Designing a nanobody against an EthD family reductase

The target is a bacterial EthD family reductase, possibly a single domain of it.

Target sequence: MATTVVLYDRPDDPEKFDEYYFRVHVPLAGRIPGLTRFVVSDGPVSTTGSTPYHLVAELAFDSAEAMRAGMSSPEGIAATEDVANFAQGVTILTFDERVIQRPTDQSRTE

Starting nanobody, numbered sequentially along the chain: QVQLAESGGGLVQAGGSLRLSCAASGRTFSIFYMGWFRQAPGKERDFVAGINVDDGSTYYADSVKGRFTITRDNYKNTLYLQMDSLKPEDTAVYYCKGGVEIGPLFPFIFVWGQGTLVTVSS

All structures and outcomes here are computed, not measured, with each effect based on how a structure prediction rates the interface.

The first candidate carries I102V and P107L in the binder's CDR3, and the calculation favors it. Pro107 only grazed the target's Thr94, whereas Leu107 packs against target Ile92, and the binder's framework Phe37 gains a contact with target Glu81. Position 102 makes no steady contact before or after. Leucine's longer hydrophobic side chain is a plausible explanation, though the edits are not separated. This design becomes the parent.

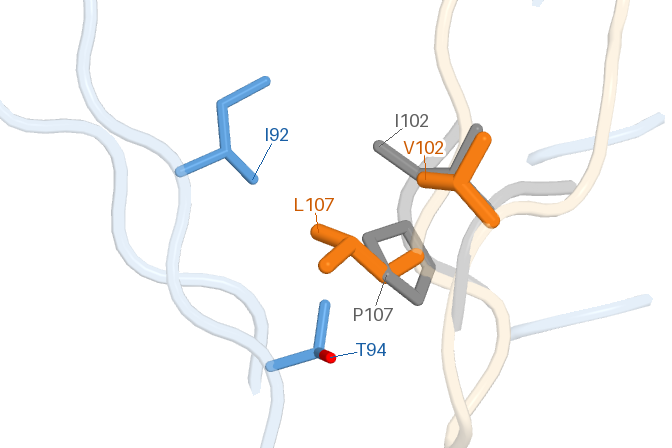
P107L and I102V with target Ile92 and Thr94, showing old side chains in gray, new ones in orange and target residues in blue. Throughout, dashed lines are the polar contacts of just the one model drawn; the text counts only contacts that most of the models share.

L105F and F110H, both in CDR3, leave the calculation indifferent. Phe105 keeps leucine's backbone hydrogen bond to target Thr94 and its packing against Thr94 and Phe95, and adds Asp96. His110 hydrogen-bonds to target Thr80 and still packs there, but loses phenylalanine's contacts with Ile77 and Glu81. Gains and losses may cancel, and the parent stays.

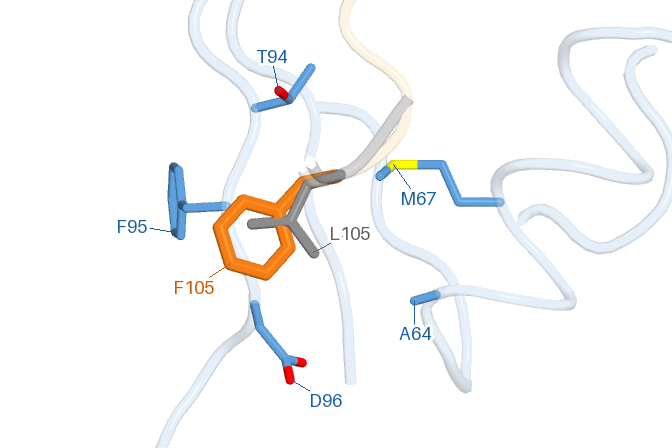
L105F with target Thr94, Phe95 and Asp96.

The CDR3 pair E101R and F108H is strongly disfavored. In the parent, Glu101 forms a salt bridge with target Arg68, and Phe108 rests against target Met71 and Thr80. The candidate has no reliable pose, so its new contacts cannot be read. Arginine would put like charges together, and histidine offers a smaller, more polar ring; either could be costly.

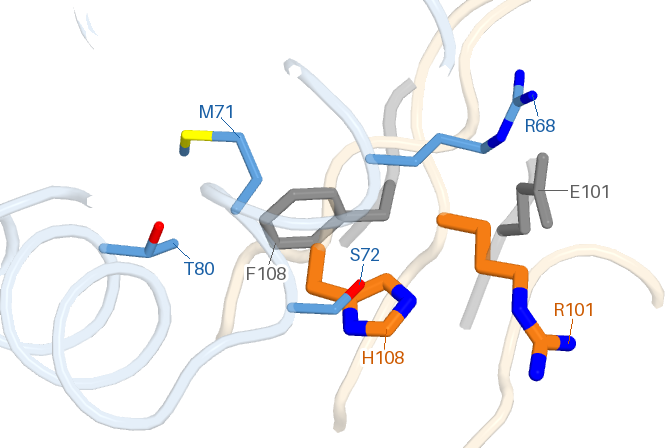
F108H and E101R with target Arg68, Met71, Ser72 and Thr80.

Next come Y59F in CDR2 and F106Y in CDR3, which the calculation heavily disfavors. Tyr59 lay against target Pro74, and Phe106 against the helical residues Arg68, Met71 and Ser72. Just one hydroxyl is removed and another added, yet the model no longer places the binder confidently. The site around Phe106 may lack room or a partner for a hydroxyl.

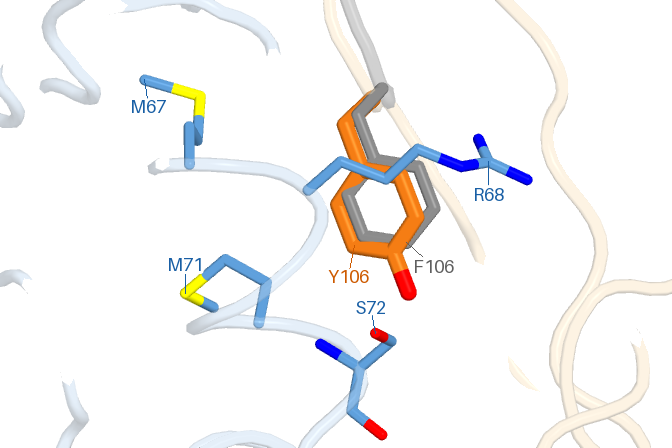
F106Y with target Met67, Arg68, Met71 and Ser72.

Combining L105F with F108S is also disfavored by a wide margin, and the pose becomes uncertain. Leu105 met the target strand at Thr94 and Phe95, and phenylalanine there caused no net harm in its earlier pairing. Suspicion therefore falls on serine, probably too small and polar to cover target Met71 and Thr80 as Phe108 did.

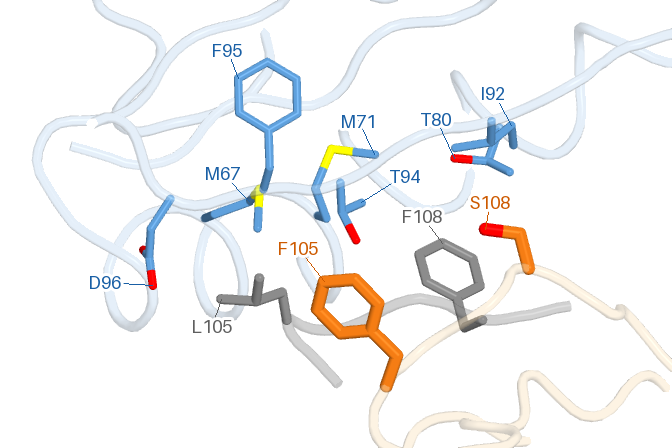
L105F and F108S overlaid on the parent's pose, with target Met71, Thr80, Thr94 and Phe95.

With F29D in CDR1 and F106I in CDR3, the calculation turns sharply against the design and finds no dependable pose. Phe29 had no steady target contact, although it may support its own loop. Isoleucine keeps position 106 hydrophobic, but its branched shape may fit target Arg68, Met71 and Ser72 less well than a flat ring.

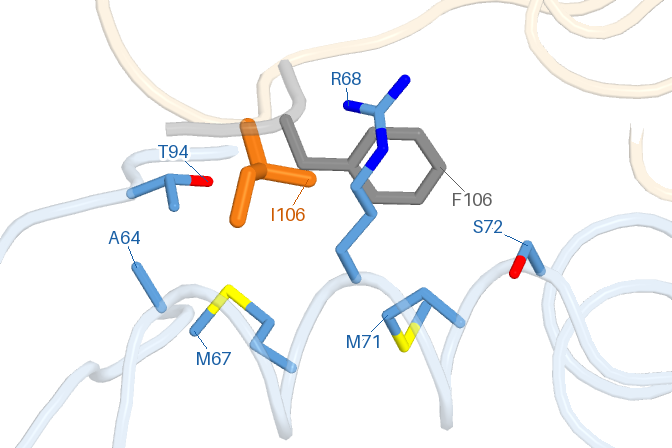
F106I with target Arg68, Met71 and Ser72.

Y33H in CDR1 together with L105N in CDR3 is strongly favored. His33 packs against target Ile77 just as tyrosine did. Asn105 keeps the backbone hydrogen bond to target Thr94 and the packing against Thr94 and Phe95. These unchanged contacts do not explain the gain, and neither edit can take the credit alone. Both are carried forward in the new parent.

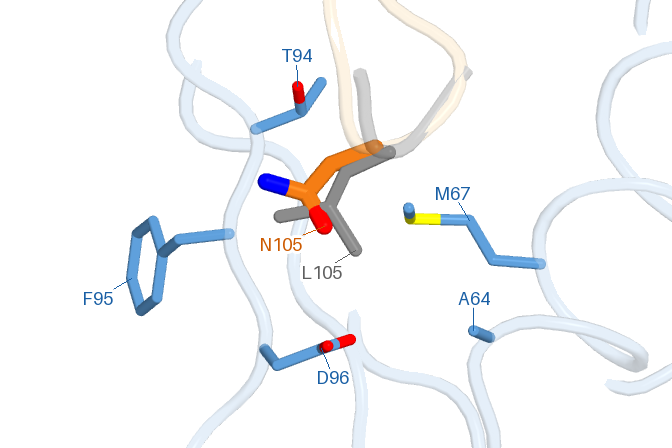
L105N with target Thr94, Phe95 and Asp96.

Against this parent, Y59Q with F106Y is markedly disfavored, and no convincing pose emerges. Glutamine removes the ring that lay against target Pro74, while tyrosine again brings a hydroxyl toward target Arg68, Met71 and Ser72. Both tyrosine candidates also alter position 59, so the two positions cannot be told apart here.

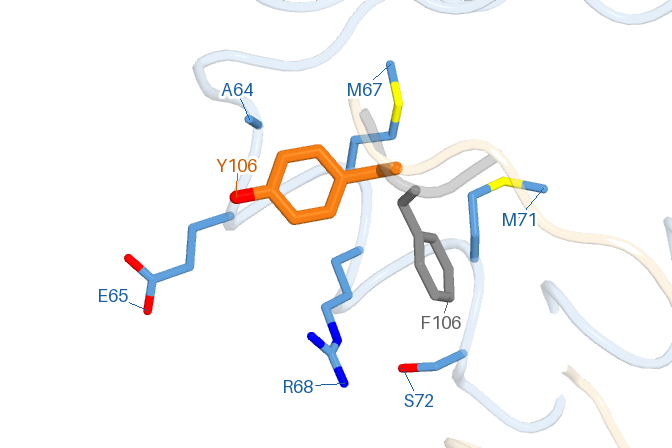
F106Y with target Arg68, Met71 and Ser72.

Pairing P104E with F106Y is likewise strongly disfavored, with the binder's placement in doubt. The parent's Pro104 makes a backbone hydrogen bond to target Thr94, and replacing it may loosen CDR3. Tyr59 is intact this time, so the common thread of three poor results is Tyr106 in place of the ring packed against target Met71.

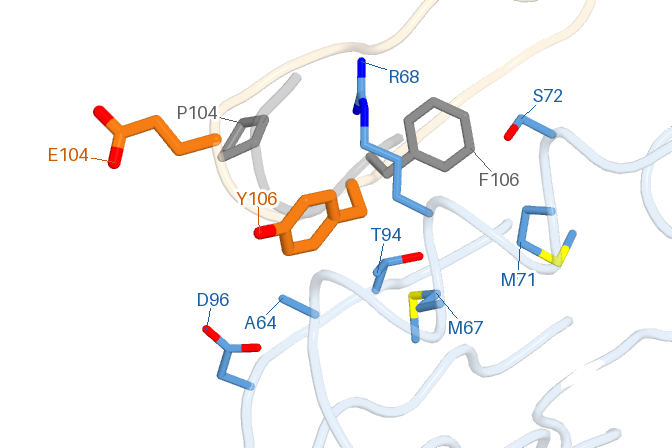
F106Y and P104E with target Arg68, Met71, Ser72 and Thr94.

The calculation heavily disfavors the CDR3 edits K97R and L107N. Lys97 both packed against target Glu81 and formed a salt bridge with it, while Leu107 touched target Ile92. Arginine keeps the charge with a bulkier tip, and asparagine is a poor chemical match for isoleucine. Without a trustworthy pose, both remain suspects.

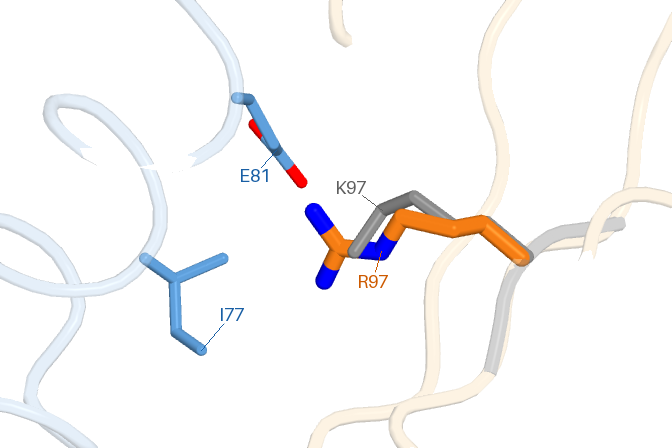
K97R overlaid on the parent's pose, with target Ile77 and Glu81.

F32M in CDR1, joined by K97R, is disfavored to a similarly large degree and yields no settled pose. Flexible methionine replaces the ring that covered target Ser72 and Ile77. Arg97 now appears in two poor candidates, hinting that pairing with target Glu81 takes the right shape as well as the right charge.

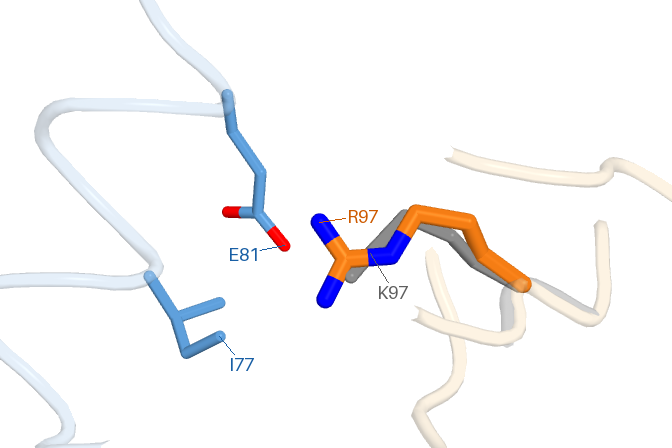
K97R overlaid on the parent's pose, with target Ile77 and Glu81.

For D54P in CDR2 with F106L, the calculation is again strongly unfavorable and the pose unresolved. Proline cannot make Asp54's salt bridge to target Arg68, and it constrains the backbone. Leucine removes the ring packed against that same arginine, so two contacts with one target residue are disturbed together.

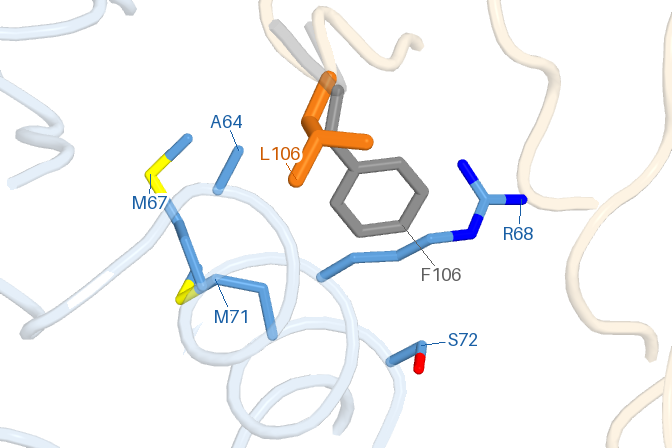
F106L overlaid on the parent's pose, with target Arg68, Met71 and Ser72.

A candidate bearing Y59E and F110R is steeply disfavored and cannot be placed with confidence. Charged side chains replace the rings that met target Pro74 and target Ile77, Thr80 and Glu81. Arginine could in principle pair with Glu81, but burying charges against the nonpolar parts of these residues is probably costly.

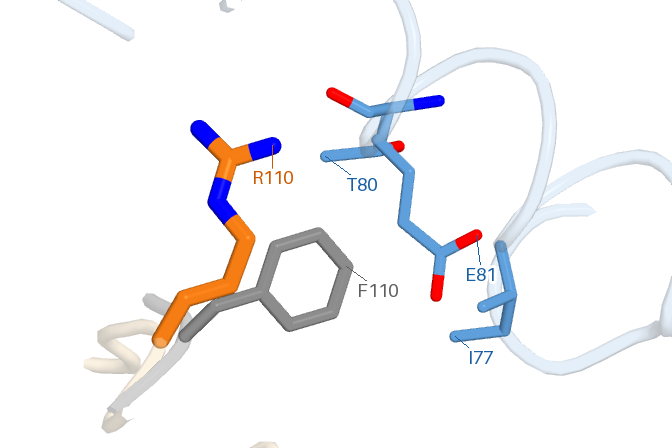
F110R overlaid on the parent's pose, with target Ile77, Thr80 and Glu81.

The edits F32L and F106N are strongly disfavored too, leaving no credible pose. Both original rings touched target Ser72, with Phe32 also reaching Ile77 and Phe106 reaching Arg68 and Met71. Leucine and asparagine offer less surface, which probably leaves this helical patch poorly covered.

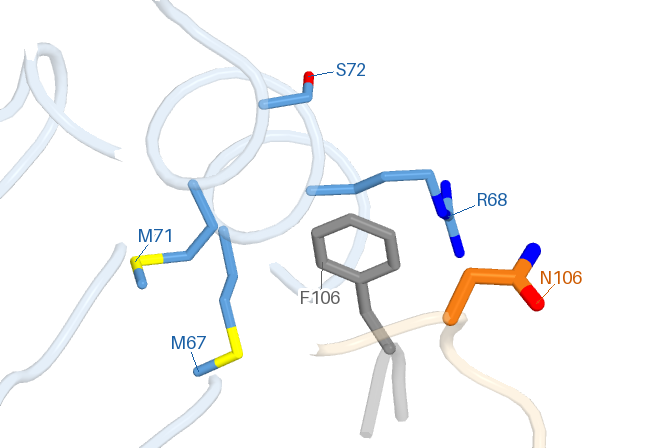
F106N with target Arg68, Met71 and Ser72.

When F32S accompanies L107M, the calculation disfavors the design by a large margin, and its position on the target is unclear. Serine can replace little of Phe32's packing against target Ser72 and Ile77. Methionine is a milder change opposite target Ile92, but its own effect is unknown.

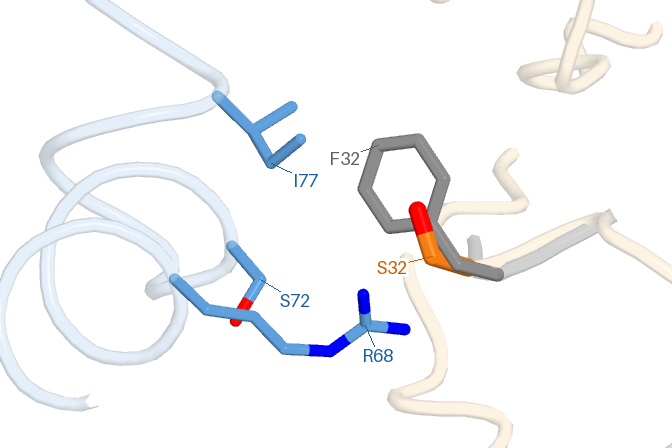
F32S overlaid on the parent's pose, with target Arg68, Ser72 and Ile77.

N52T in CDR2 plus F110I is heavily disfavored, again without a reliable pose. The parent's Asn52 only brushes target Ser72, so the likelier loss is Phe110's broad contact with target Ile77, Thr80 and Glu81. Histidine was tolerated at 110 in an earlier pairing, suggesting that a flat ring matters more than hydrophobicity alone.

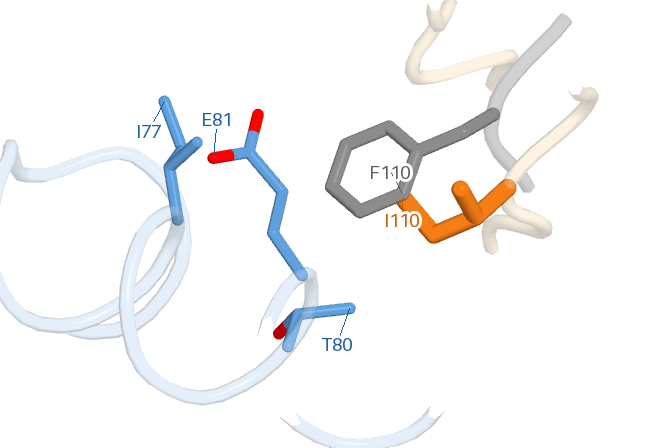
F110I with target Ile77, Thr80 and Glu81.

H33Y and L107P restore two starting residues, and the calculation strongly disfavors the result. Tyr33 still packs against target Ile77, but Pro107 gives up target Ile92 and merely grazes Thr94. The binder's Pro104 also loses its backbone hydrogen bond to Thr94, suggesting a shift in the loop. Asn105 is still present, so it cannot sustain the parent's advantage by itself.

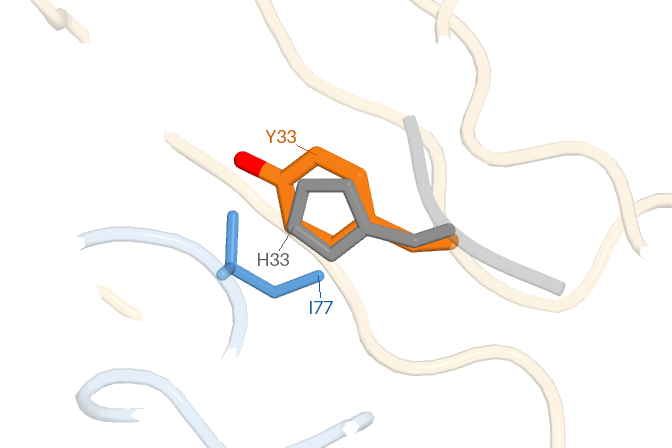
H33Y with target Ile77.

The best design is therefore the parent carrying Y33H, I102V, L105N and P107L. The calculation strongly favors it over the start, and its predicted interface is confident.

Final sequence: QVQLAESGGGLVQAGGSLRLSCAASGRTFSIFHMGWFRQAPGKERDFVAGINVDDGSTYYADSVKGRFTITRDNYKNTLYLQMDSLKPEDTAVYYCKGGVEVGPNFLFIFVWGQGTLVTVSS

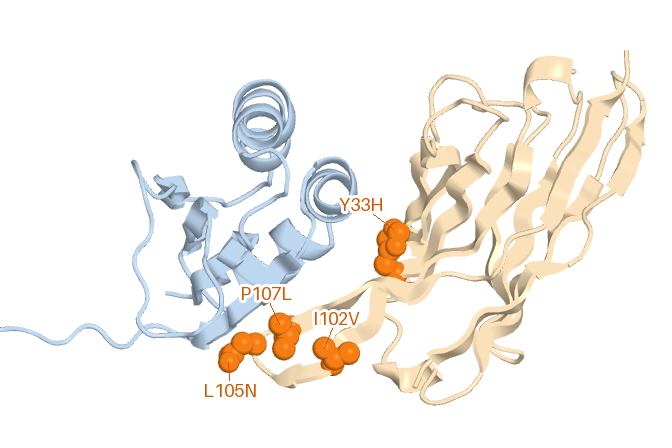
The final complex, with the target pale blue, the binder pale orange and side chains that differ from the start as orange spheres.

The predictions favor a binder that covers the target's helical surface with rings: Phe32 on Ser72 and Ile77, His33 on Ile77, Tyr59 on Pro74, Phe106 on Arg68, Met71 and Ser72, Phe108 on Met71 and Thr80, and Phe110 on Ile77, Thr80 and Glu81. Complementary charges accompany them, with binder Asp54 and Glu101 pairing with target Arg68, and binder Lys97 with target Glu81, which framework Phe37 also touches. Along the target strand, the favored arrangement has backbone hydrogen bonds from binder Pro104 and Asn105 to Thr94, and hydrophobic Leu107 against Ile92.

The predictions discourage replacing Phe106, even with tyrosine, putting non-aromatic residues at binder positions 32, 108 or 110, disturbing the salt bridges, and returning proline to 107. Position 105, whose hydrogen bond uses the backbone, appears more accommodating. Because every edit came paired with another, these preferences are inferences, best supported where a pattern repeats, as at Phe106.